A phenylalanine, preceded on its strand by two leucines and followed by a loop histidine, marks this site on a DUF3081 family protein from Shewanella. The site also takes in a helical surface and neighbouring strands, and the binder was a 67-residue helical miniprotein. All structures here were predicted, and every effect on binding was judged from a computer model's assessment of the interface, without measurement.

Target sequence: MKNELNMTSALNAFNQVVKLGTKNDGIYRYQHIEAWHDFDGYTCYLKACGVTLSLLFHGKYHIDYQQPQQLNDFMSLIDKLSVKGQLG

Starting binder: SEEEEQRIYALFLLIRFSARFADGSPEQKRRAREDAIEYLRENPDMDPEVRQQYEELLRAIEEALAQ

The two are predicted to dock like this:
């Protein structure tokens, strides 16, 4: 089965970290999630569970991880954060 | 889908406007505010959840500019 990242959920999660988190040296942190972007906002980054997600302006993405379980944990976290953002 | 693509595009623009406001020159900050307002005006049927995020950004921008 092919697992594809839901870009809308990922972007919503990014914005929740920005909304709920604390910014220090250009990095937003909420609980154990880090979010940042390049200077002009063309690339957004989320890091958690040992995974780094890059979200690109043209709707593409790249995910760096070492073990499949890290990716699974990351995807679950992103989904939960995206839903909570809608409620809070 | 076309609706999903529009949501993704709108969310990236939101991040770009926020980044320009946070890190931009005074002129870039004003431009980011104006561009966000114009996007809301030109897209009255946008996803309500995304619209809410734009409105939250604009409130934060207005507060910062009133300093």
């Amino acid at each position: 089965m092919k697992n594809e990242l839901n870009m809308t959920s990922a972007l919503n999660a990014f914005n929740q970290v920005v909304k709920l988190g604390t910014k220090n040296d250009g990095i937003y942190r909420y609980q154990h999630i880090e979010a940042w972007h390049d200077f002009d906002g063309y690339t957004c980054y989320l890091k958690a569970c040992g995974v780094t997600l890059s979200l690109l302006f043209h709707g593409k993405y790249h995910i760096d991880y070492q073990q499949p379980q890290q990716l699974n944990d990351f995807m679950s976290l992103i989904d939960k954060l995206s839903v909570k953002g809608q409620l809070g | 889908s076309e609706e999903e693509e529009q949501r993704i595009y709108a969310l990236f623009l939101l991040i770009r406007f926020s980044a320009r406001f946070a890190d931009g020159s005074p002129e870039q900050k004003r431009r980011a505010r104006e561009d966000a307002i114009e996007y809301l005006r030109e897209n009255p049927d946008m996803d309500p959840e995304v619209r809410q995020q734009y409105e939250e950004l604009l409130r934060a921008i207005e507060e910062a500019l009133a300093q």

The binder's first helix made most of the starting contacts, while Gln53 and Glu56 on its third helix reached the target's Asn12, Asn15 and Lys19. Mutations below are always in the binder, and those at positions 8 to 23 lie in its first helix.

The first candidate carried Arg16→Asp and Asp23→Arg. Arg16 had hydrogen-bonded to the target's Tyr42 and Asp40 backbone, and Asp23 had formed a salt bridge with target Lys23. Predicted affinity was lower, and no reliable pose emerged. The charge reversals may have set like charges against each other at both places.

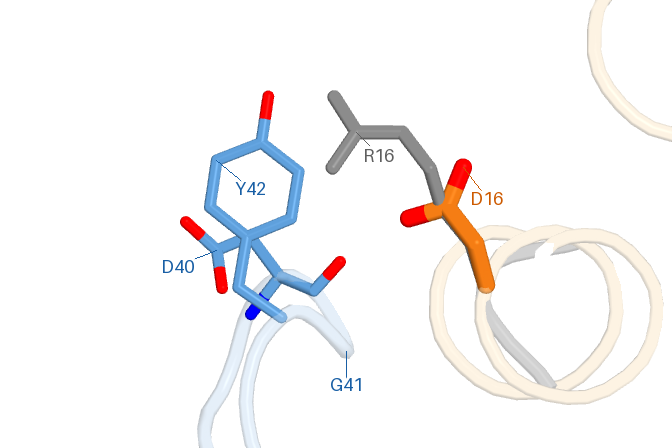
Arg16→Asp, laid onto the earlier design's pose near target Asp40, Gly41 and Tyr42, with the old side chain gray, the new one orange and target residues blue. Throughout, dashed lines are the polar contacts of just the one model drawn; the text counts only contacts that most of the models share.

Next came Ile15→Leu and, on the third helix, Glu49→Thr. Ile15 had rested against target Phe14 and Cys44, whereas Glu49 had no consistent partner. This candidate ranked lower and could not be placed with confidence. Leucine's different branching may have fitted poorly, though the two mutations were not separated.

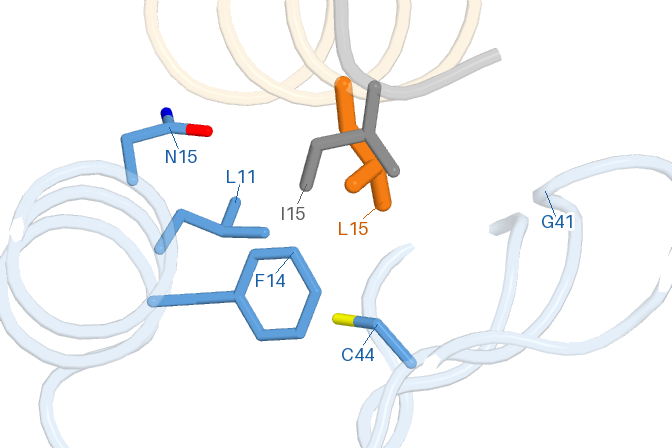
Ile15→Leu with target Leu11, Phe14, Asn15 and Cys44.

Ile8→Leu, Leu14→Lys and Glu49→Lys followed. Ile8 had touched target Met7, Leu14 had grazed target Asn15, and Glu49 lacked steady contacts. The set was expected to reduce affinity. With no dependable pose to inspect, the cause stayed unclear.

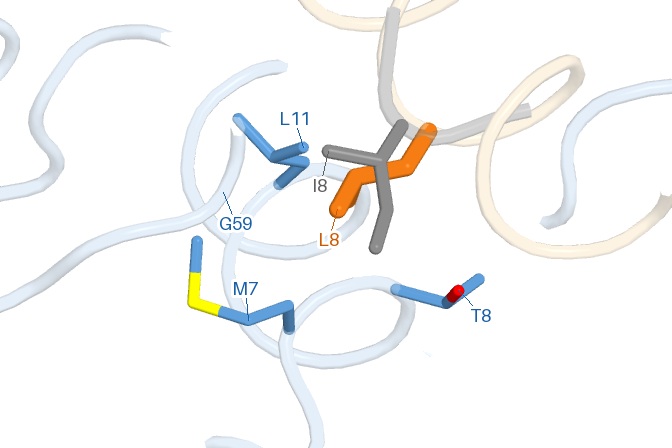
Ile8→Leu with target Met7, Thr8 and Leu11.

Tyr9→Asp and Ala19→Leu replaced a tyrosine that only brushed target Phe57 and an alanine lying against target His37. The candidate ranked higher and became the best design so far. Asp9 packed against target Phe57 and His58, hydrogen-bonding to the histidine's side chain and backbone, while Leu19 reached target Phe14, Val18 and His37. Leucine probably filled hydrophobic space that alanine left empty, and aspartate supplied hydrogen-bond acceptors for the loop. Either or both could have helped.

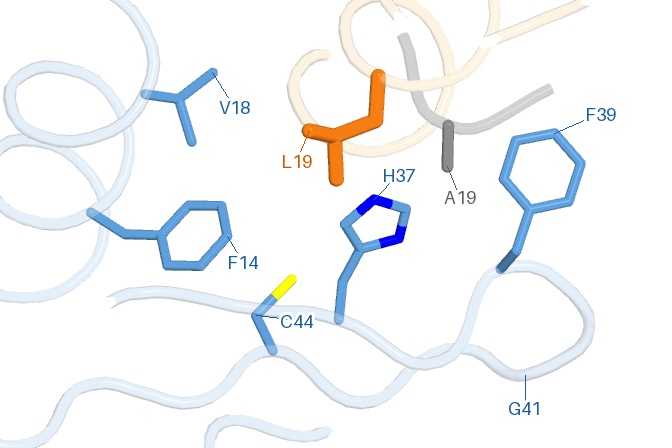
Ala19→Leu with target Phe14, Val18 and His37.

On that background came Asp9→Ser, Leu19→Met and Asp23→Ser. Asp9 and Leu19 had made the contacts just described, and Asp23 now engaged target Lys23, Tyr28 and His37. Predicted affinity was far lower, with no trustworthy pose. Serine is short and uncharged, so it may have been unable to maintain either polar network.

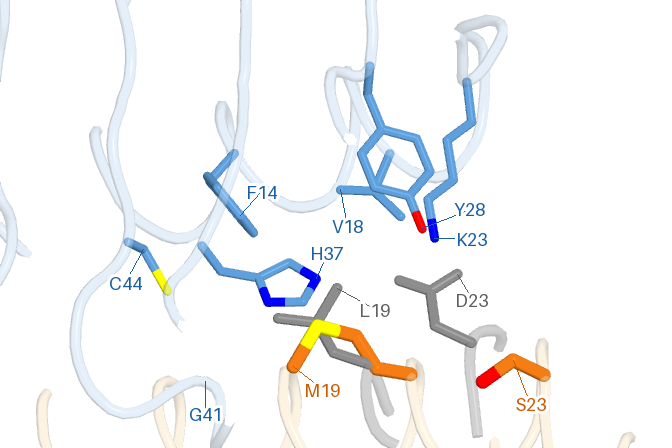
Leu19→Met and Asp23→Ser with target Phe14, Val18, Lys23, Tyr28 and His37.

Another candidate combined Phe12→Pro, Ile15→Leu and Leu19→Phe. Phe12 had lain on target Leu55, Leu56 and Phe57, Ile15 on target Leu11, Phe14 and Asn15, and Leu19 on target Phe14, Val18 and His37. It ranked far lower, and its placement was uncertain. Proline, which lacks a backbone NH, may have distorted the main binding helix, although the other mutations could also have contributed.

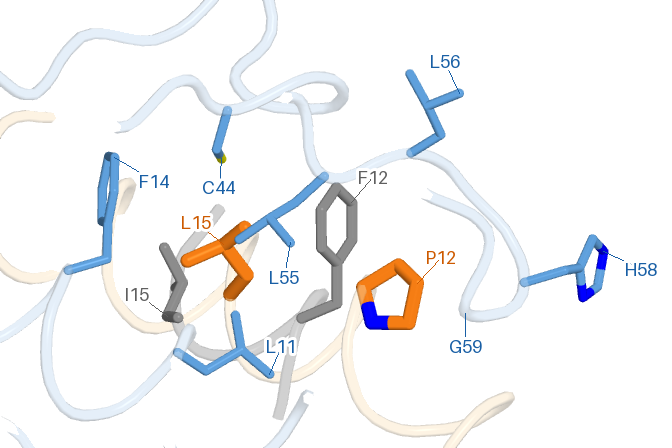
Phe12→Pro and Ile15→Leu with target Leu11, Phe14, Leu55 and Leu56.

Leu14→Tyr, Ile15→Thr and the third-helix mutation Gln52→Arg came together. Of the old residues, only Ile15 had steady contacts, with target Leu11, Phe14 and Asn15. The trio was expected to enhance affinity and was carried forward. Tyr14 leaned on target Asn15, and Thr15 hydrogen-bonded to that asparagine while still touching target Phe14. Arg52 found no regular partner. Threonine offers both a methyl and a hydroxyl, which plausibly suited this half-polar spot, but its contribution was not isolated.

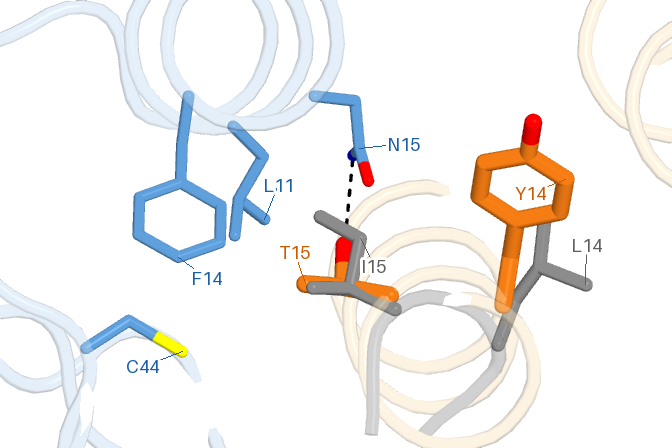
Ile15→Thr and Leu14→Tyr with target Leu11, Phe14 and Asn15.

Asp9→Ser and Phe12→Asn altered the residue hydrogen-bonded to target His58 and the ring spanning target Leu11, Leu55, Leu56 and Phe57. The candidate ranked far below the best design so far. Ser9 held no steady contact, and Asn12 of the binder only skimmed the surface. A small polar amide was probably a poor cover for this hydrophobic patch.

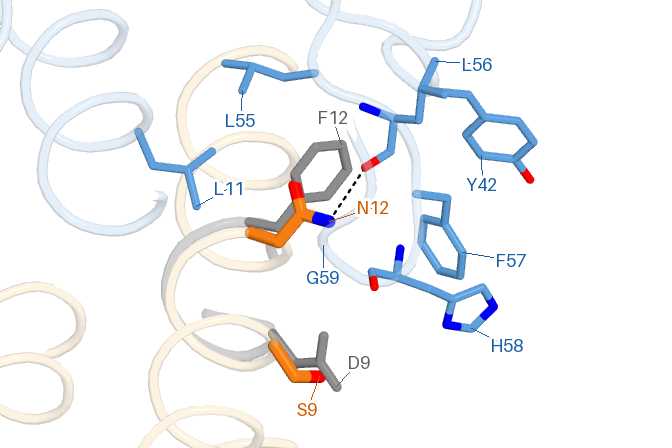
Phe12→Asn and Asp9→Ser with target Leu11, Leu55, Leu56, Phe57 and His58.

Asp9→Gln, Phe12→His and Leu19→Gln changed those same two residues, plus the leucine against target Phe14, Val18 and His37. A large drop in affinity was predicted, and no convincing pose was found. Putting polar side chains on two hydrophobic patches at once was a likely cause.

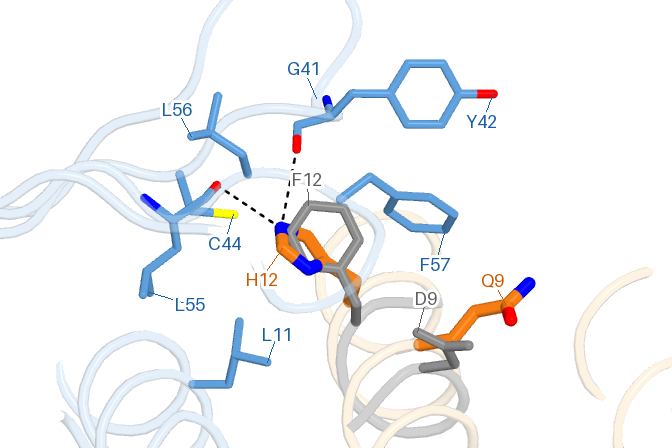
Phe12→His and Asp9→Gln with target Leu11, Leu55, Leu56 and Phe57.

Ile8→Ala and Leu11→His replaced the residues touching target Met7 and target Thr8 and Leu11, respectively. Predicted affinity fell sharply. Ala8 still reached Met7, and His11 kept the leucine's partners while adding a hydrogen bond to target Asn12, but the salt bridge from binder Glu56 to target Lys19 disappeared. The new hydrogen bond may not have repaid the loss of nonpolar surface.

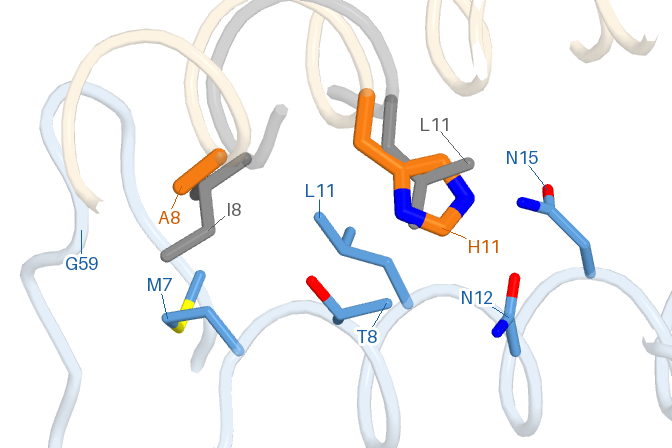
Leu11→His and Ile8→Ala with target Met7, Thr8, Leu11 and Asn12.

Phe12→Val and Thr15→Lys exchanged the ring on the target's hydrophobic strand and the threonine beside target Phe14 and Asn15. This pair ranked far lower and gave no reliable pose. Valine may have covered too little, or a long, charged lysine may have been hard to accommodate.

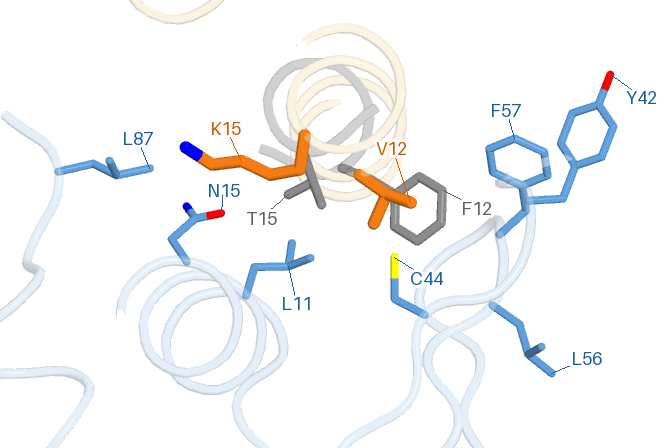
Phe12→Val and Thr15→Lys with target Leu11, Asn15, Leu56 and Phe57.

In the next candidate, Leu11→Phe enlarged the residue on target Thr8 and Leu11, and Ser18→His enlarged one that scarcely met target Asn15. Affinity was predicted to be lower. Phe11 additionally touched target Asn12, and His18 contacted target Asn15, Val18 and Lys19, hydrogen-bonding to the first. Binder Gln53 lost its hydrogen bond to target Asn12, but the largely richer contacts did not explain the decline.

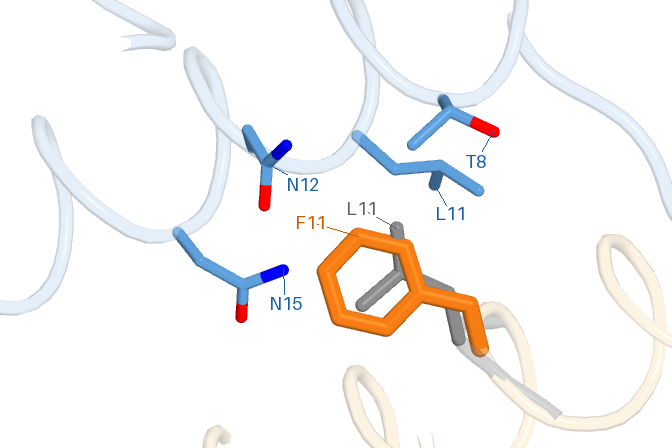
Leu11→Phe with target Thr8, Leu11, Asn12 and Asn15.

Tyr14→Leu and Leu19→Ile were then paired. Tyr14 had lain against target Asn15, and Leu19 against target Phe14, Val18 and His37. The candidate ranked much lower and could not be docked confidently. Isoleucine branches closer to the backbone than leucine and may have fitted less well, though losing the tyrosine could also have mattered.

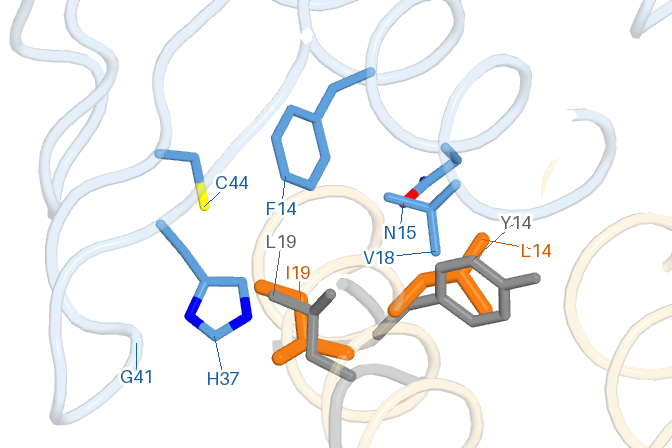
Leu19→Ile and Tyr14→Leu with target Phe14, Asn15, Val18 and His37.

Leu11→Ile and Asp23→Ser changed the contact with target Thr8 and Leu11 and the acid linked to target Lys23, Tyr28 and His37. They were expected to reduce affinity greatly. Ile11 kept both partners, but Ser23 merely grazed the lysine, and the third helix lost its bonds to target Asn12 and Lys19. The missing carboxylate seemed the likelier cause, since a salt bridge and hydrogen bonds went with it.

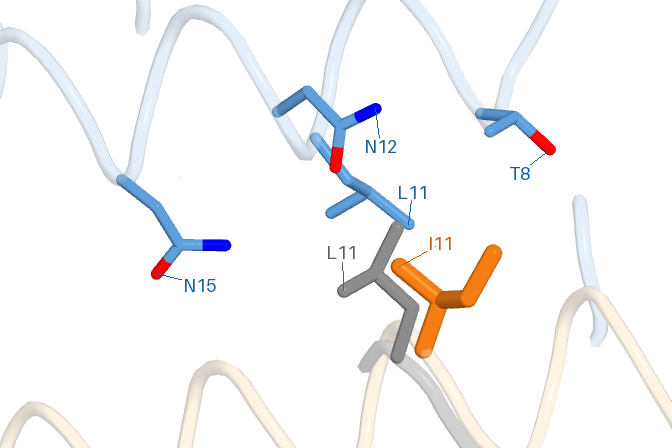
Leu11→Ile with target Thr8, Leu11, Asn12 and Asn15.

Phe21→Tyr altered a residue with no steady target contact, and Gln53→Met a third-helix residue hydrogen-bonded to target Asn12. Predicted affinity was higher, making this the best design so far. Tyr21 still had no partner, Met53 only brushed Asn12, and binder Glu56 lost its salt bridge. The contacts did not account for the gain.

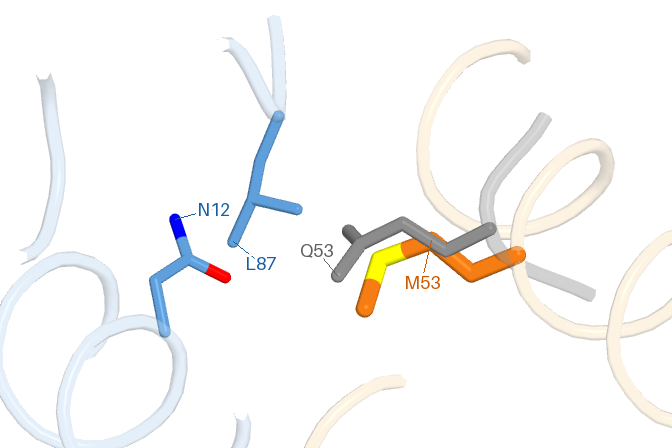
Gln53→Met with target Asn12 and Leu87.

Leu13→Val shortened a side chain touching target Phe57, alongside Tyr54→His at a third-helix position without a regular target partner. The candidate ranked far lower. Val13 still touched Phe57 and His54 gained nothing, so the contacts offered no explanation. The binder's own fold may have suffered, as valine favors helices less than leucine does.

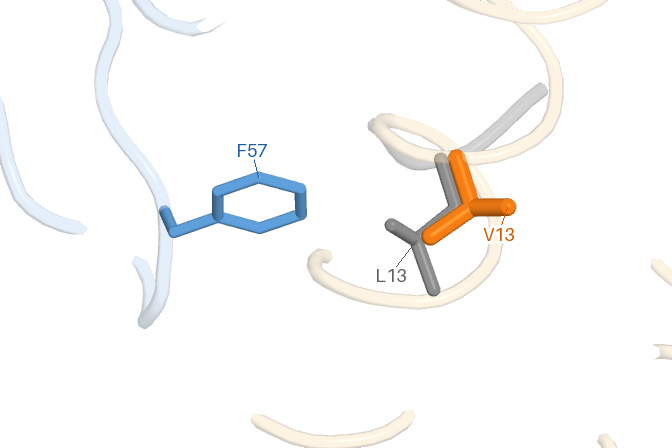
Leu13→Val with target Phe57.

Ser18→Leu and Asp23→Glu were joined by Ala64→Glu on the third helix. Ser18 and Ala64 had no consistent contacts, while Asp23 engaged target Lys23, Tyr28 and His37. This combination was expected to enhance affinity and became the best design so far. Leu18 lay across target Asn15, Val18 and Lys19. Glu23 preserved the salt bridge and hydrogen bonds and packed against Tyr28, whereas Glu64 found no partner. Binder Tyr14 also gained a hydrogen bond to target Lys19. Broader nonpolar coverage and a longer acid were both plausible contributors.

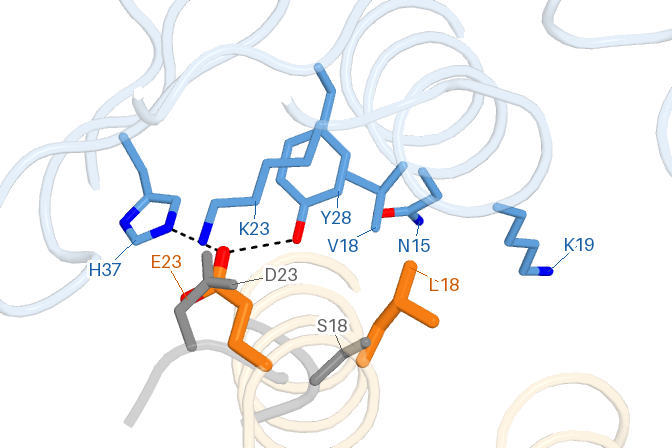
Asp23→Glu and Ser18→Leu with target Asn15, Val18, Lys19, Lys23, Tyr28 and His37.

Leu11→Asn, Leu19→Ile and Glu23→Asp came next. Leu11 had touched target Thr8 and Leu11, Leu19 target Phe14, Val18 and His37, and Glu23 target Lys23, Tyr28 and His37. Predicted affinity was much lower. Asn11 made only glancing contacts, Ile19 no longer reached Val18, and Asp23 kept the polar bonds without packing on Tyr28. Thinner packing at all three positions probably lay behind the drop.

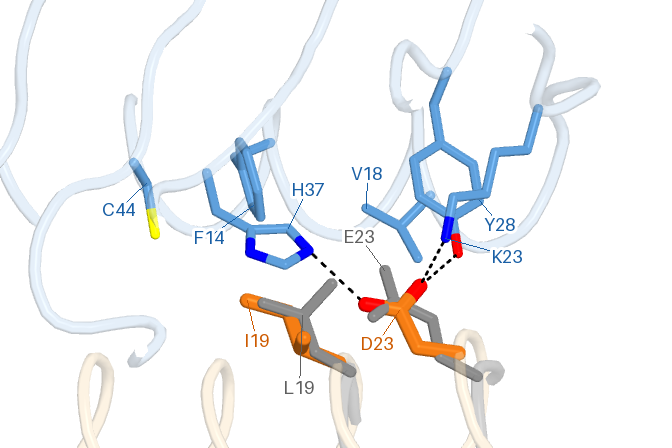
Glu23→Asp and Leu19→Ile with target Phe14, Val18, Lys23, Tyr28 and His37.

Asp9→Ile, Phe12→Ile and Met53→Ser were also tried. Asp9 had engaged target Phe57 and His58, Phe12 had covered target Leu11 and Leu55 to Phe57, and Met53 had brushed target Asn12 and Asn15. Predicted affinity was about unchanged, and the mutations were not kept. Ile9 and Ser53 had no steady contacts, and Ile12 touched only target Leu11. The contacts did not explain this tolerance, but it suggested that neither the aspartate nor the aromatic ring was indispensable.

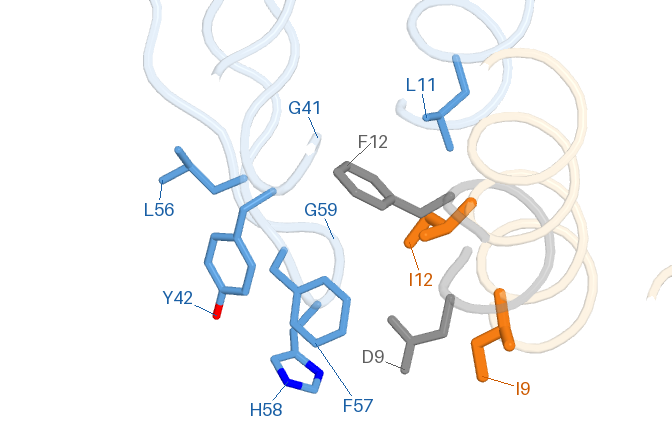
Phe12→Ile and Asp9→Ile with target Leu11, Leu56, Phe57 and His58.

The best design overall was therefore the one completed by Ser18→Leu, Asp23→Glu and Ala64→Glu. It retained Tyr9→Asp, Ala19→Leu, Leu14→Tyr, Ile15→Thr, Gln52→Arg, Phe21→Tyr and Gln53→Met, ranked far higher than the start, and had a confidently predicted interface.

Final binder: SEEEEQRIDALFLYTRFLLRYAEGSPEQKRRAREDAIEYLRENPDMDPEVRRMYEELLRAIEEELAQ

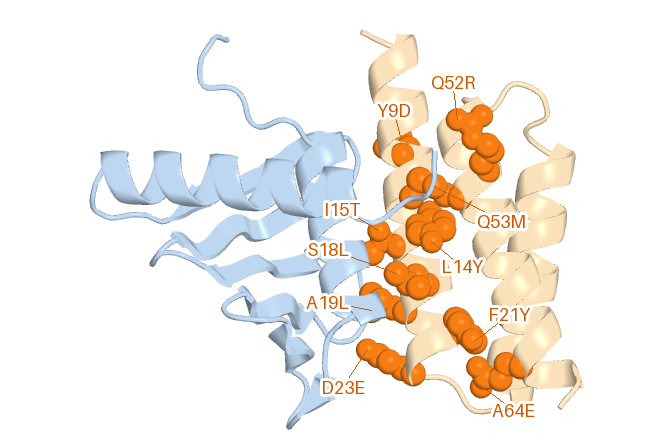
The final complex, with the target pale blue, the binder pale orange and side chains that differ from the start as orange spheres.

The predictions favored a single helix carrying the interface, with nonpolar side chains through its middle and polar contacts at either end. The preferred hydrophobic set was leucine at binder position 11 against target Thr8 and Leu11, phenylalanine at 12 over target Leu55 to Phe57 (isoleucine was tolerated in one combination), leucine at 18 along the target helix, and leucine at 19 against target Phe14, Val18 and His37. Around these, they favored tyrosine at 14 and threonine at 15 beside target Asn15, arginine at 16 toward the target's Asp40 to Tyr42 loop, and an acid at 23 for target Lys23, Tyr28 and His37. Aspartate at 9 suited target His58 but appeared replaceable.

The predictions disfavored candidates with polar residues at 11 or 12, proline within the helix, replacements for Leu19, serine at 23, or reversed charges at 16 and 23. Because every candidate carried several mutations, these preferences describe combinations more securely than single residues, and extra contacts alone did not guarantee higher predicted affinity.